Antibody Fv variants against Drosophila GH19277

A lone phenylalanine, set among leucines and charged side chains, marked the helical site on the target, Drosophila GH19277. All structures and outcomes described here came from computation, and none was checked by experiment.

Target sequence: MSDPRIRYLKKLTNTVLFLLNRQQFHMHQIDVEQDRLKASINRSEANHKKLEHMNLIREYQLLLTECSSQLDKQQKKLYKYLEMHPDLEDVKLYQQADSDSKDSLSTA

Starting Fv: VH: QITLKESGPTLVKPTQTLTLTCTVSGFSLALRYIHWIRQPPGKALEWLGVIYDPDSPDYNAAFMSRLTITKDNSKNQVVLTMNNMDPVDTATYYCAREYGYNKIFGYWGQGTLVTVSS VL: DIQMTQSPSSLSASVGDRVTITCKASQDIDDELAWYQQKPGKAPKLLIYDADSRLTGVPDRFSGSGYGTDFTFTISSLQPEDIATYFCQQGYDISLTFGQGTKLEIK

Structure prediction before any mutation:
């Protein structure tokens, strides 16, 4: 596709999809490590094992915050771009991008 | 403490292949992404590429025919390979980490000089 | 590729002066512009991202502004340690590009 507007729309859409997937991944890993920490406490495991889970939770929480901030920015850019180029409305990519620009996970 | 360090410095002859290794510490290479960027003497920085997952690179189109970037998360290493070196490729080569899921670079290696000369 | 053109190429100013550097993109890049400081023999240091967002730890005399194609970097009161080359970078395109730099000297 040689239309620069379609190429950029594809870049924005792919970026938003990537960030949505990473956000979901970080949220899931936090839940997993929280369950593992709870299990480690219930089994009275060694402190270094509990600390390992706590450190992973902290790292994933930081990544989730960074990812959510960038996702919000990129979704706003995508929405704004779609508003500026309504003549692309019939393109399948535009319709998917419109949905992605409005998709919202729980705020981190 | 976050650190990145490029191997070298390196002297190569024209047509030879350059291999640079960026060794990182203080963060998970599986979760953070490393780019290669070079600076010819007295000139602007040039972005070369990035490796996201082991089979997911993005390359600058001007270099993609002779550029390969790979990584080994267990060794904390990212490797740049550039074929068919030419004197115009003489530059300081940097590895750099993205900041905040942005394509901006908050953490840089010290840089390594690559000289291409007969 | 998106070309980034800086002005001026070099400038000389006194301690305490207000310094302004501009960066012009060859196409609209929204606010996806970063500013870096580079001292001789050193790696670049990120100062400003998203055109106007200062990185934590960067002194507040450094600021950025702009949207679209025209961007401005300002040092409100030049300090001796600010001797460096400053350059912009666009993050809008997949292929990232950098300005050629502005060499800043103290009179």
């Amino acid at each position: 596709m040689s239309d620069p507007r379609i190429r950029y729309l594809k870049k924005l859409t792919n970026t938003v999809l990537f960030l949505l997937n990473r956000q979901q991944f970080h949220m899931h890993q936090i839940d997993v490590e929280q369950d593992r920490l709870k299990a480690s406490i219930n089994r009275s495991e060694a402190n270094h094992k509990k600390l390992e889970h706590m450190n992973l939770i902290r790292e994933y929480q930081l990544l989730l915050t960074e990812c959510s901030s960038q996702l919000d920015k990129q979704q706003k850019k995508l929405y704004k771009y779609l508003e500026m180029h309504p003549d692309l409305e019939d393109v399948k990519l535009y319709q998917q991008a419109d949905s992605d620009s409005k998709d919202s996970l729980s705020t981190a | 403490q976050i650190t990145l360090k490029e191997s070298g410095p390196t002297l190569v002859k024209p047509t030879q292949t350059l291999t640079l290794t960026c060794t990182v510490s203080g963060f998970s290479l599986a979760l953070r992404y490393i780019h290669w960027i070079r600076q010819p003497p007295g000139k602007a920085l040039e972005w070369l590429g990035v490796i996201y997952d082991p089979d997911s690179p993005d390359y600058n189109a001007a270099f993609m025919s002779r550029l390969t970037i790979t990584k080994d998360n267990s060794k904390n290493q990212v490797v740049l390979t550039m074929n068919n070196m030419d004197p115009v490729d003489t530059a300081t080569y940097y590895c750099a980490r993205e900041y905040g899921y942005n394509k901006i670079f908050g953490y840089w290696g010290q840089g390594t000089l690559v000289t291409v000369s007969s | 590729d998106i070309q980034m053109t800086q002005s001026p190429s070099s400038l000389s100013a006194s301690v305490g002066d207000r310094v302004t550097i501009t960066c012009k993109a060859s196409q609209d890049i929204d606010d996806e512009l970063a500013w870096y400081q580079q001292k001789p023999g050193k790696a670049p240091k990120l100062l400003i991202y998203d055109a106007d967002s200062r990185l934590t730890g960067v002194p507040d005399r450094f600021s950025g502004s702009g949207y679209g194609t025209d961007f401005t970097f300002t040092i409100s009161s030049l300090q001796p340690e600010d001797i460096a080359t400053y350059f912009c970078q666009q993050g809008y395109d997949i292929s990232l590009t950098f300005g050629q730099g502005t060499k800043l000297e103290i009179k």

Numbering runs sequentially along each chain; binder residues carry VH or VL, and the rest belong to the target. At the start, VH Y33 and VH Y101 lay against that phenylalanine, F18. VH L31 and VH R32 met L63 and nearby glutamates, while VL D31, VL E32 and VL D50 faced the lysine pair K73 and K77.

Trial 1. Relative to the starting design, our first incumbent, VL D30Q made the Fv an equivalent binder in prediction. The CDR-L1 aspartate had only grazed Y8 and K77, and the glutamine only grazed K80. VL D31 lost its salt bridge to K77 at no evident cost. The swap was not kept.

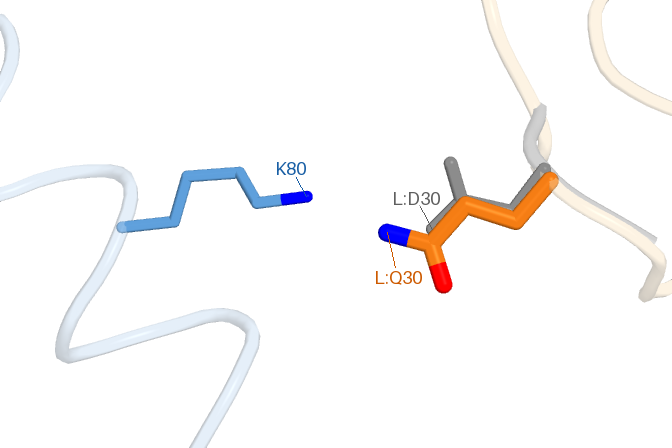
VL D30Q near target K80, with the old binder laid onto the new pose, the old side chain gray, the new one orange and target residues blue. In every panel, a dashed line is a polar contact in that particular model; the text follows the consensus of the predictions, so the two can differ.

Trial 2. When we introduced VH Y101W, what we saw was looser predicted binding. The CDR-H3 tyrosine had nestled among F18, L19, R22, E66, C67 and Q70, hydrogen bonding to R22 and H26. The tryptophan variant could not be placed reliably, so a poor fit of the larger ring was only a guess. Tyrosine stayed.

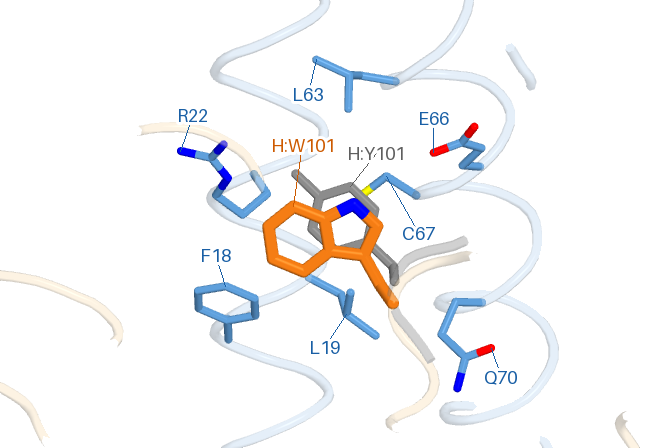
VH Y101W laid onto the earlier pose, with target F18, L19, R22 and Q70.

Trial 3. Judged against the incumbent, VH Y101V conferred diminished predicted binding and was dropped. Again no dependable structure emerged. A short, branched valine presumably could neither span the space between F18 and Q70 nor replace the tyrosine's hydrogen bonds.

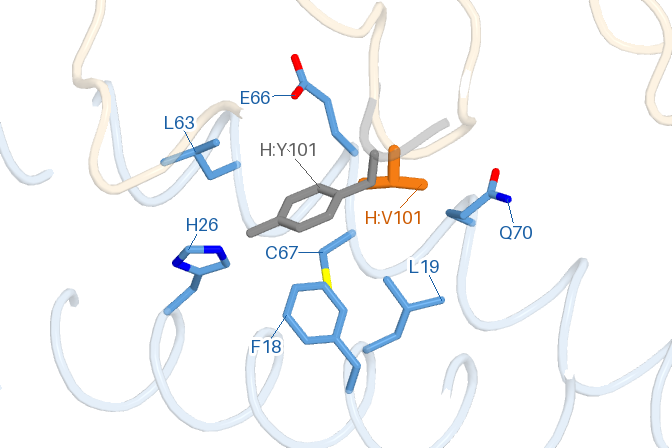
VH Y101V laid onto the earlier pose, with target F18, L19, H26 and C67.

Trial 4. Compared with the incumbent, VH Y101S made a poorer binder in the model and was set aside. Its pose was uncertain too. Serine offered a hydroxyl, but probably held it too near the backbone to reach R22 and H26, and had no ring for packing.

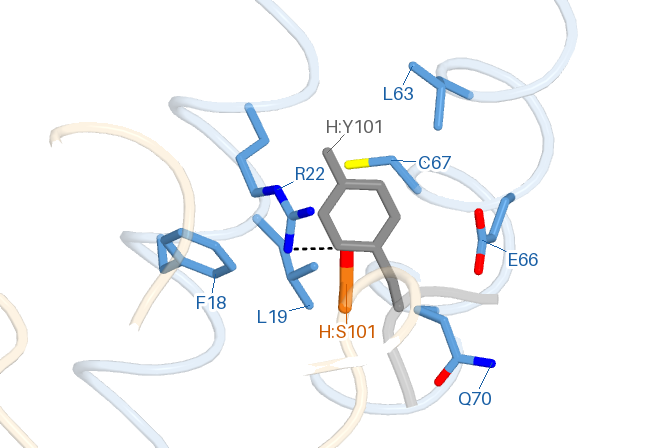
VH Y101S with target F18, L19, R22 and E66.

Trial 5. With VH S28Y introduced, we saw much tighter predicted binding. The CDR-H1 serine had scarcely reached E59, whereas tyrosine lay across N55, L56 and E59, plausibly covering helix surface that had been left exposed. Elsewhere, VL D30 gained packing with Y8 and a salt bridge to K77, and VL Y92 settled against K11. This variant became the incumbent.

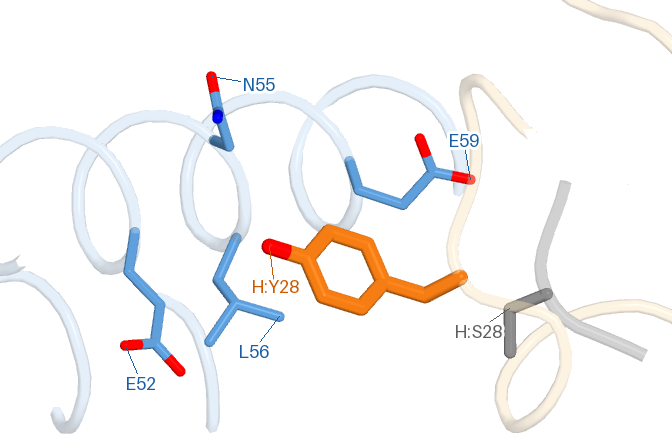
VH S28Y with target E52, N55, L56 and E59.

Trial 6. Judged against that incumbent, VL D31W conferred greatly diminished binding in the model. The CDR-L1 aspartate had formed salt bridges with K73 and K77. Tryptophan instead leaned on Y8, K11, L12 and T15, the Fv shifted, and VL D30 lost its hold on Y8 and K77. The new packing apparently could not repay the lost charge pairing, and aspartate stayed.

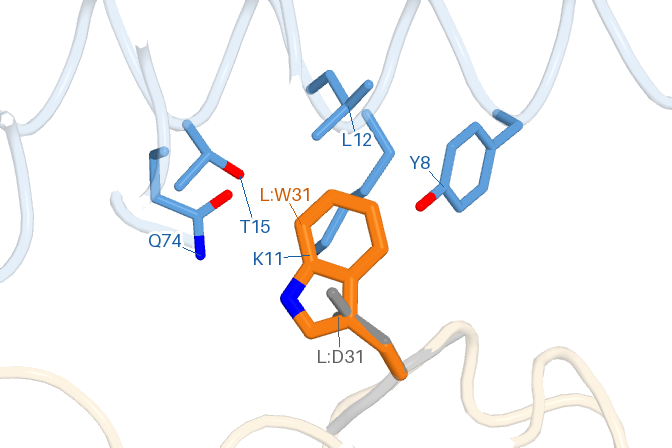
VL D31W with target Y8, K11, L12 and T15, the old binder laid onto the new pose.

Trial 7. Relative to the incumbent, VH Y101F made a far poorer predicted binder and was rejected. Removing the hydroxyl removed the hydrogen bonds to R22 and H26. The ring also left F18, L19, R22, E66 and Q70, resting on H26, L63 and C67. Together with the serine result, this suggested that the site needed ring and hydroxyl together, the hydroxyl perhaps holding the ring in place.

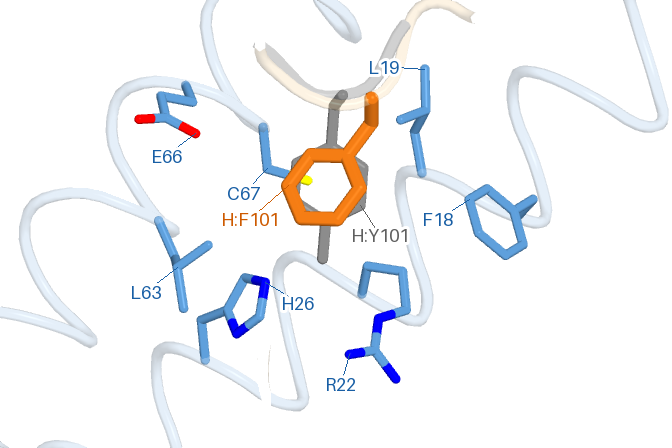
VH Y101F with target F18, R22, H26, L63 and C67.

Trial 8. On introducing VH N102R, we saw tighter computed binding. The CDR-H3 asparagine had merely brushed Q70; the longer arginine packed against it and donated a hydrogen bond. The backbones of VH G100 and VH Y101 gained hydrogen bonds to E66 and Q70 respectively, and VL E32 gained one to Q74. The extra reach seemed to seat the whole loop better, and the swap was carried forward.

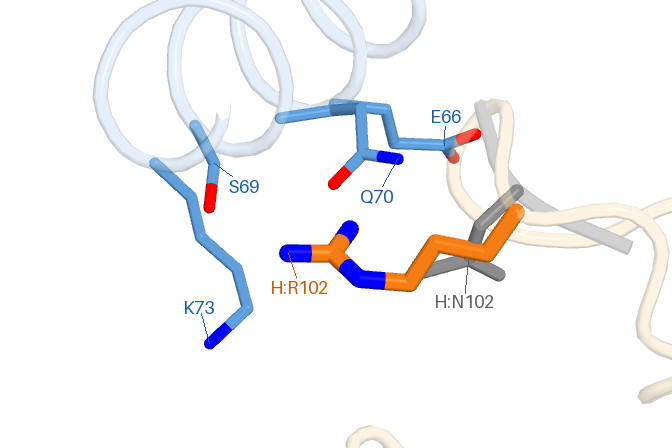
VH N102R with target E66, S69, Q70 and K73.

Trial 9. Set against the incumbent, VH Y33F conferred essentially no change in predicted binding. Either ring at this CDR-H1 position lay on F18, and phenylalanine also met R22, while VH R102 lost its hydrogen bond to Q70. Unlike the hydroxyl of VH Y101, this one appeared dispensable. The incumbent stood.

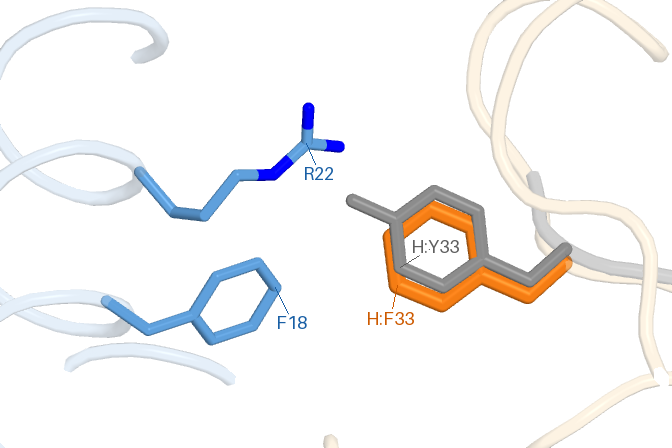
VH Y33F with target F18 and R22.

Trial 10. Relative to the incumbent, VL D30P made a roughly equivalent predicted binder and was not adopted. Proline still touched Y8 but gave up the aspartate's hydrogen bond to it and the salt bridge to K77. VH Y101 lost contact with E66 and Q70, and VH R102 came near the like charge of K77. New contacts from VL Y49 to Q70 and K73 may have offset these costs.

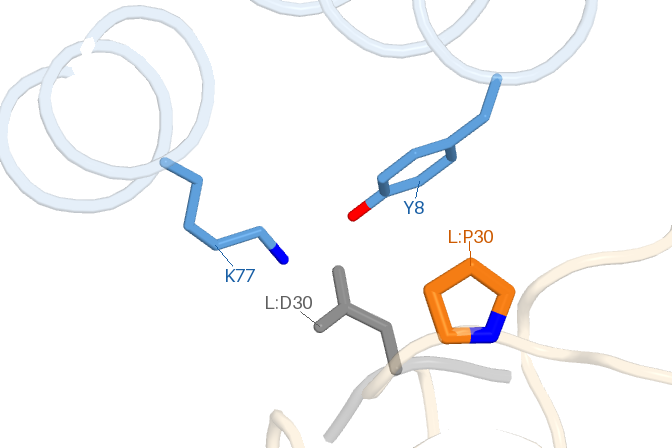
VL D30P with target Y8 and K77.

Trial 11. When we introduced VH Y101R, predicted binding loosened. Arginine kept the contacts with L19 and Q70 but lost the others, including the hydrogen bonds to R22 and H26. The bonds from VH G100 to E66 and VL E32 to Q74 also went. A flexible cation was probably ill suited to replace a ring beside F18 and the positive R22, and tyrosine remained.

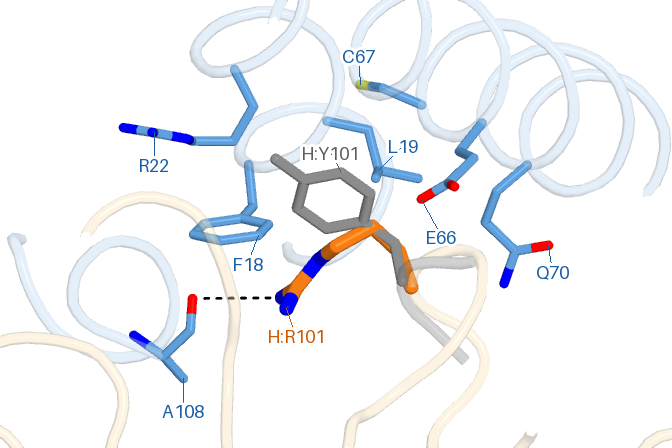
VH Y101R with target F18, L19, R22 and Q70.

Trial 12. Judged against the incumbent, VL Y92F conferred no appreciable change in modelled binding. Both CDR-L3 rings rested on Y8 and K11, which suggested that the hydroxyl added little. VH R102 lost its hydrogen bond to Q70, again without evident penalty. The swap was not retained.

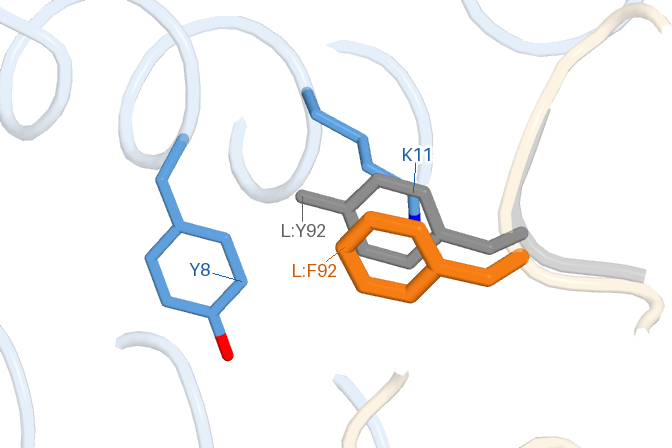
VL Y92F with target Y8 and K11.

Trial 13. Compared with the incumbent, VH R102T made a poorer predicted binder. Threonine hardly reached Q70, where arginine had both packed and hydrogen bonded. Next door, VH Y101 lost its packing against E66 and Q70 and its backbone bond to Q70. Like asparagine, threonine seemed too short for this position, so arginine stayed.

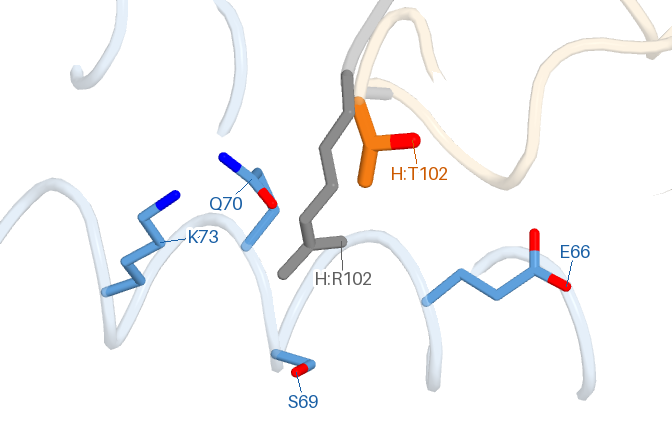
VH R102T with target E66, S69, Q70 and K73.

Trial 14. With VH P54N introduced, we saw tighter predicted binding. Neither residue at this CDR-H2 position made lasting contact with the target, but the adjacent VH D53 gained a salt bridge to R22. Removing proline's backbone constraint may have let that aspartate turn toward the arginine. VL Y92 also gained a backbone hydrogen bond to K11 while leaving Y8; VH Y101 parted from E66, and VL E32 from K11. The swap joined the incumbent.

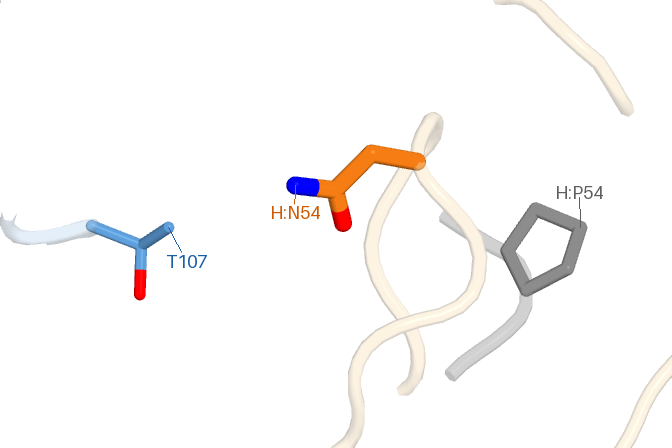
VH P54N with target T107, the old binder laid onto the new pose.

Trial 15. Weighed against that incumbent, VL E32D conferred no real change in predicted binding. The CDR-L1 glutamate had hydrogen bonded to Q74 and paired with K77. The shorter aspartate gave up Q74 but paired with both K73 and K77, so either acid seemed to suit these lysines. Glutamate was kept.

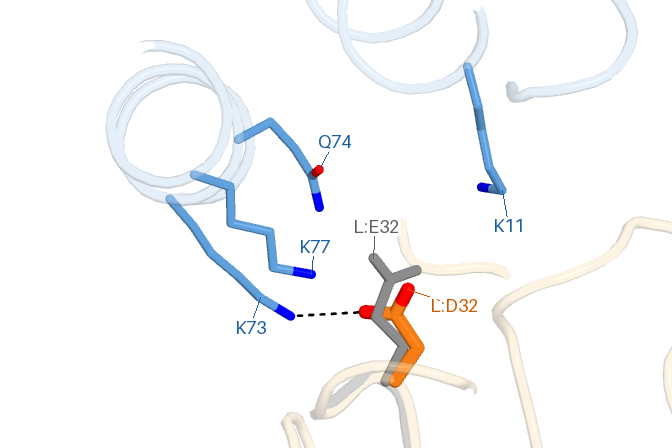
VL E32D with target K11, K73, Q74 and K77.

Trial 16. Relative to the incumbent, VH F27K made a far poorer predicted binder and was discarded. Phenylalanine had only skimmed E59, and lysine found no stable partner, while VH Y33 gained packing with F18 and VL E32 a salt bridge to K11. These contacts did not explain the loss. An aromatic residue here often supports CDR-H1 from within, so lysine may have unsettled the loop.

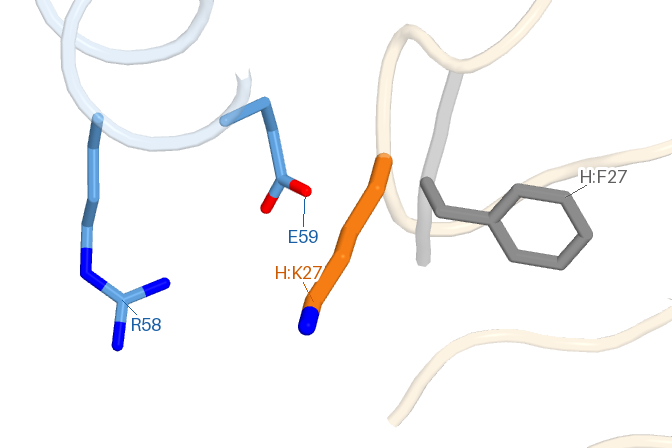
VH F27K with target R58 and E59.

Trial 17. When we introduced VH L31E, predicted binding held about steady. The CDR-H1 leucine had packed against E59, Y60 and L63. Glutamate kept only the packing with Y60 but added hydrogen bonds to Q29 and Y60, apparently an even exchange of nonpolar for polar contact. Leucine stayed.

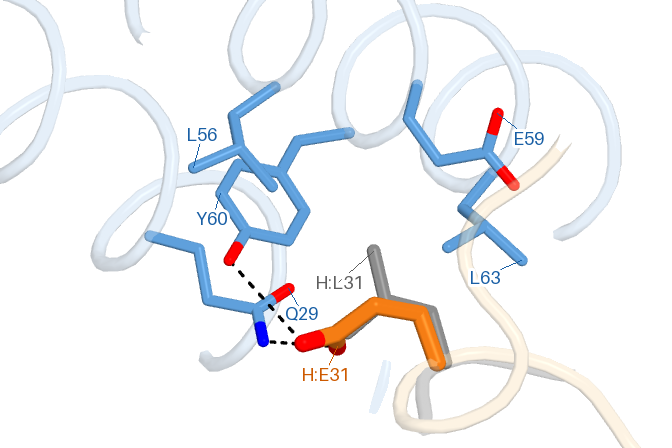
VH L31E with target Q29, E59, Y60 and L63.

The best design overall carried VH S28Y, VH P54N and VH N102R. It was predicted to bind far better than the start, with a confidently modelled interface.

Final Fv: VH: QITLKESGPTLVKPTQTLTLTCTVSGFYLALRYIHWIRQPPGKALEWLGVIYDNDSPDYNAAFMSRLTITKDNSKNQVVLTMNNMDPVDTATYYCAREYGYRKIFGYWGQGTLVTVSS VL: DIQMTQSPSSLSASVGDRVTITCKASQDIDDELAWYQQKPGKAPKLLIYDADSRLTGVPDRFSGSGYGTDFTFTISSLQPEDIATYFCQQGYDISLTFGQGTKLEIK

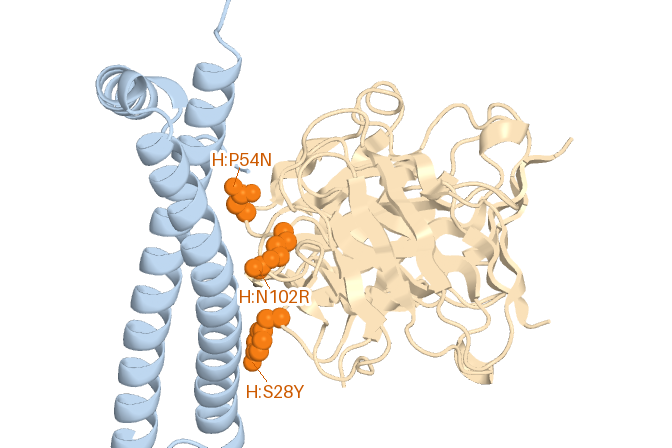
The whole final complex, with the target pale blue, the binder pale orange and the side chains that differ from the start as orange spheres.

At the center of this site, the predictions favored tyrosine at VH 101, its ring against F18, L19 and C67 and its hydroxyl toward R22 and H26. They also favored a broad aromatic side chain at VH 28 over N55, L56 and E59, the reach of arginine at VH 102 beside S69 and Q70, and asparagine over proline at VH 54, with VH D53 paired to R22. Opposite K73 and K77, the favored designs carried acids: aspartate at VL 31 and either acid at VL 32. VH R32 and VL D50 supplied further salt bridges but were never varied.

The swaps tried at VL 30, VL 92, VH 31 and VH 33 were tolerated without predicted gain. What the predictions argued against was any tested replacement of VH Y101, a short side chain at VH 102, a bulky neutral ring in place of VL D31, and lysine in place of VH F27, however little that phenylalanine touched the target.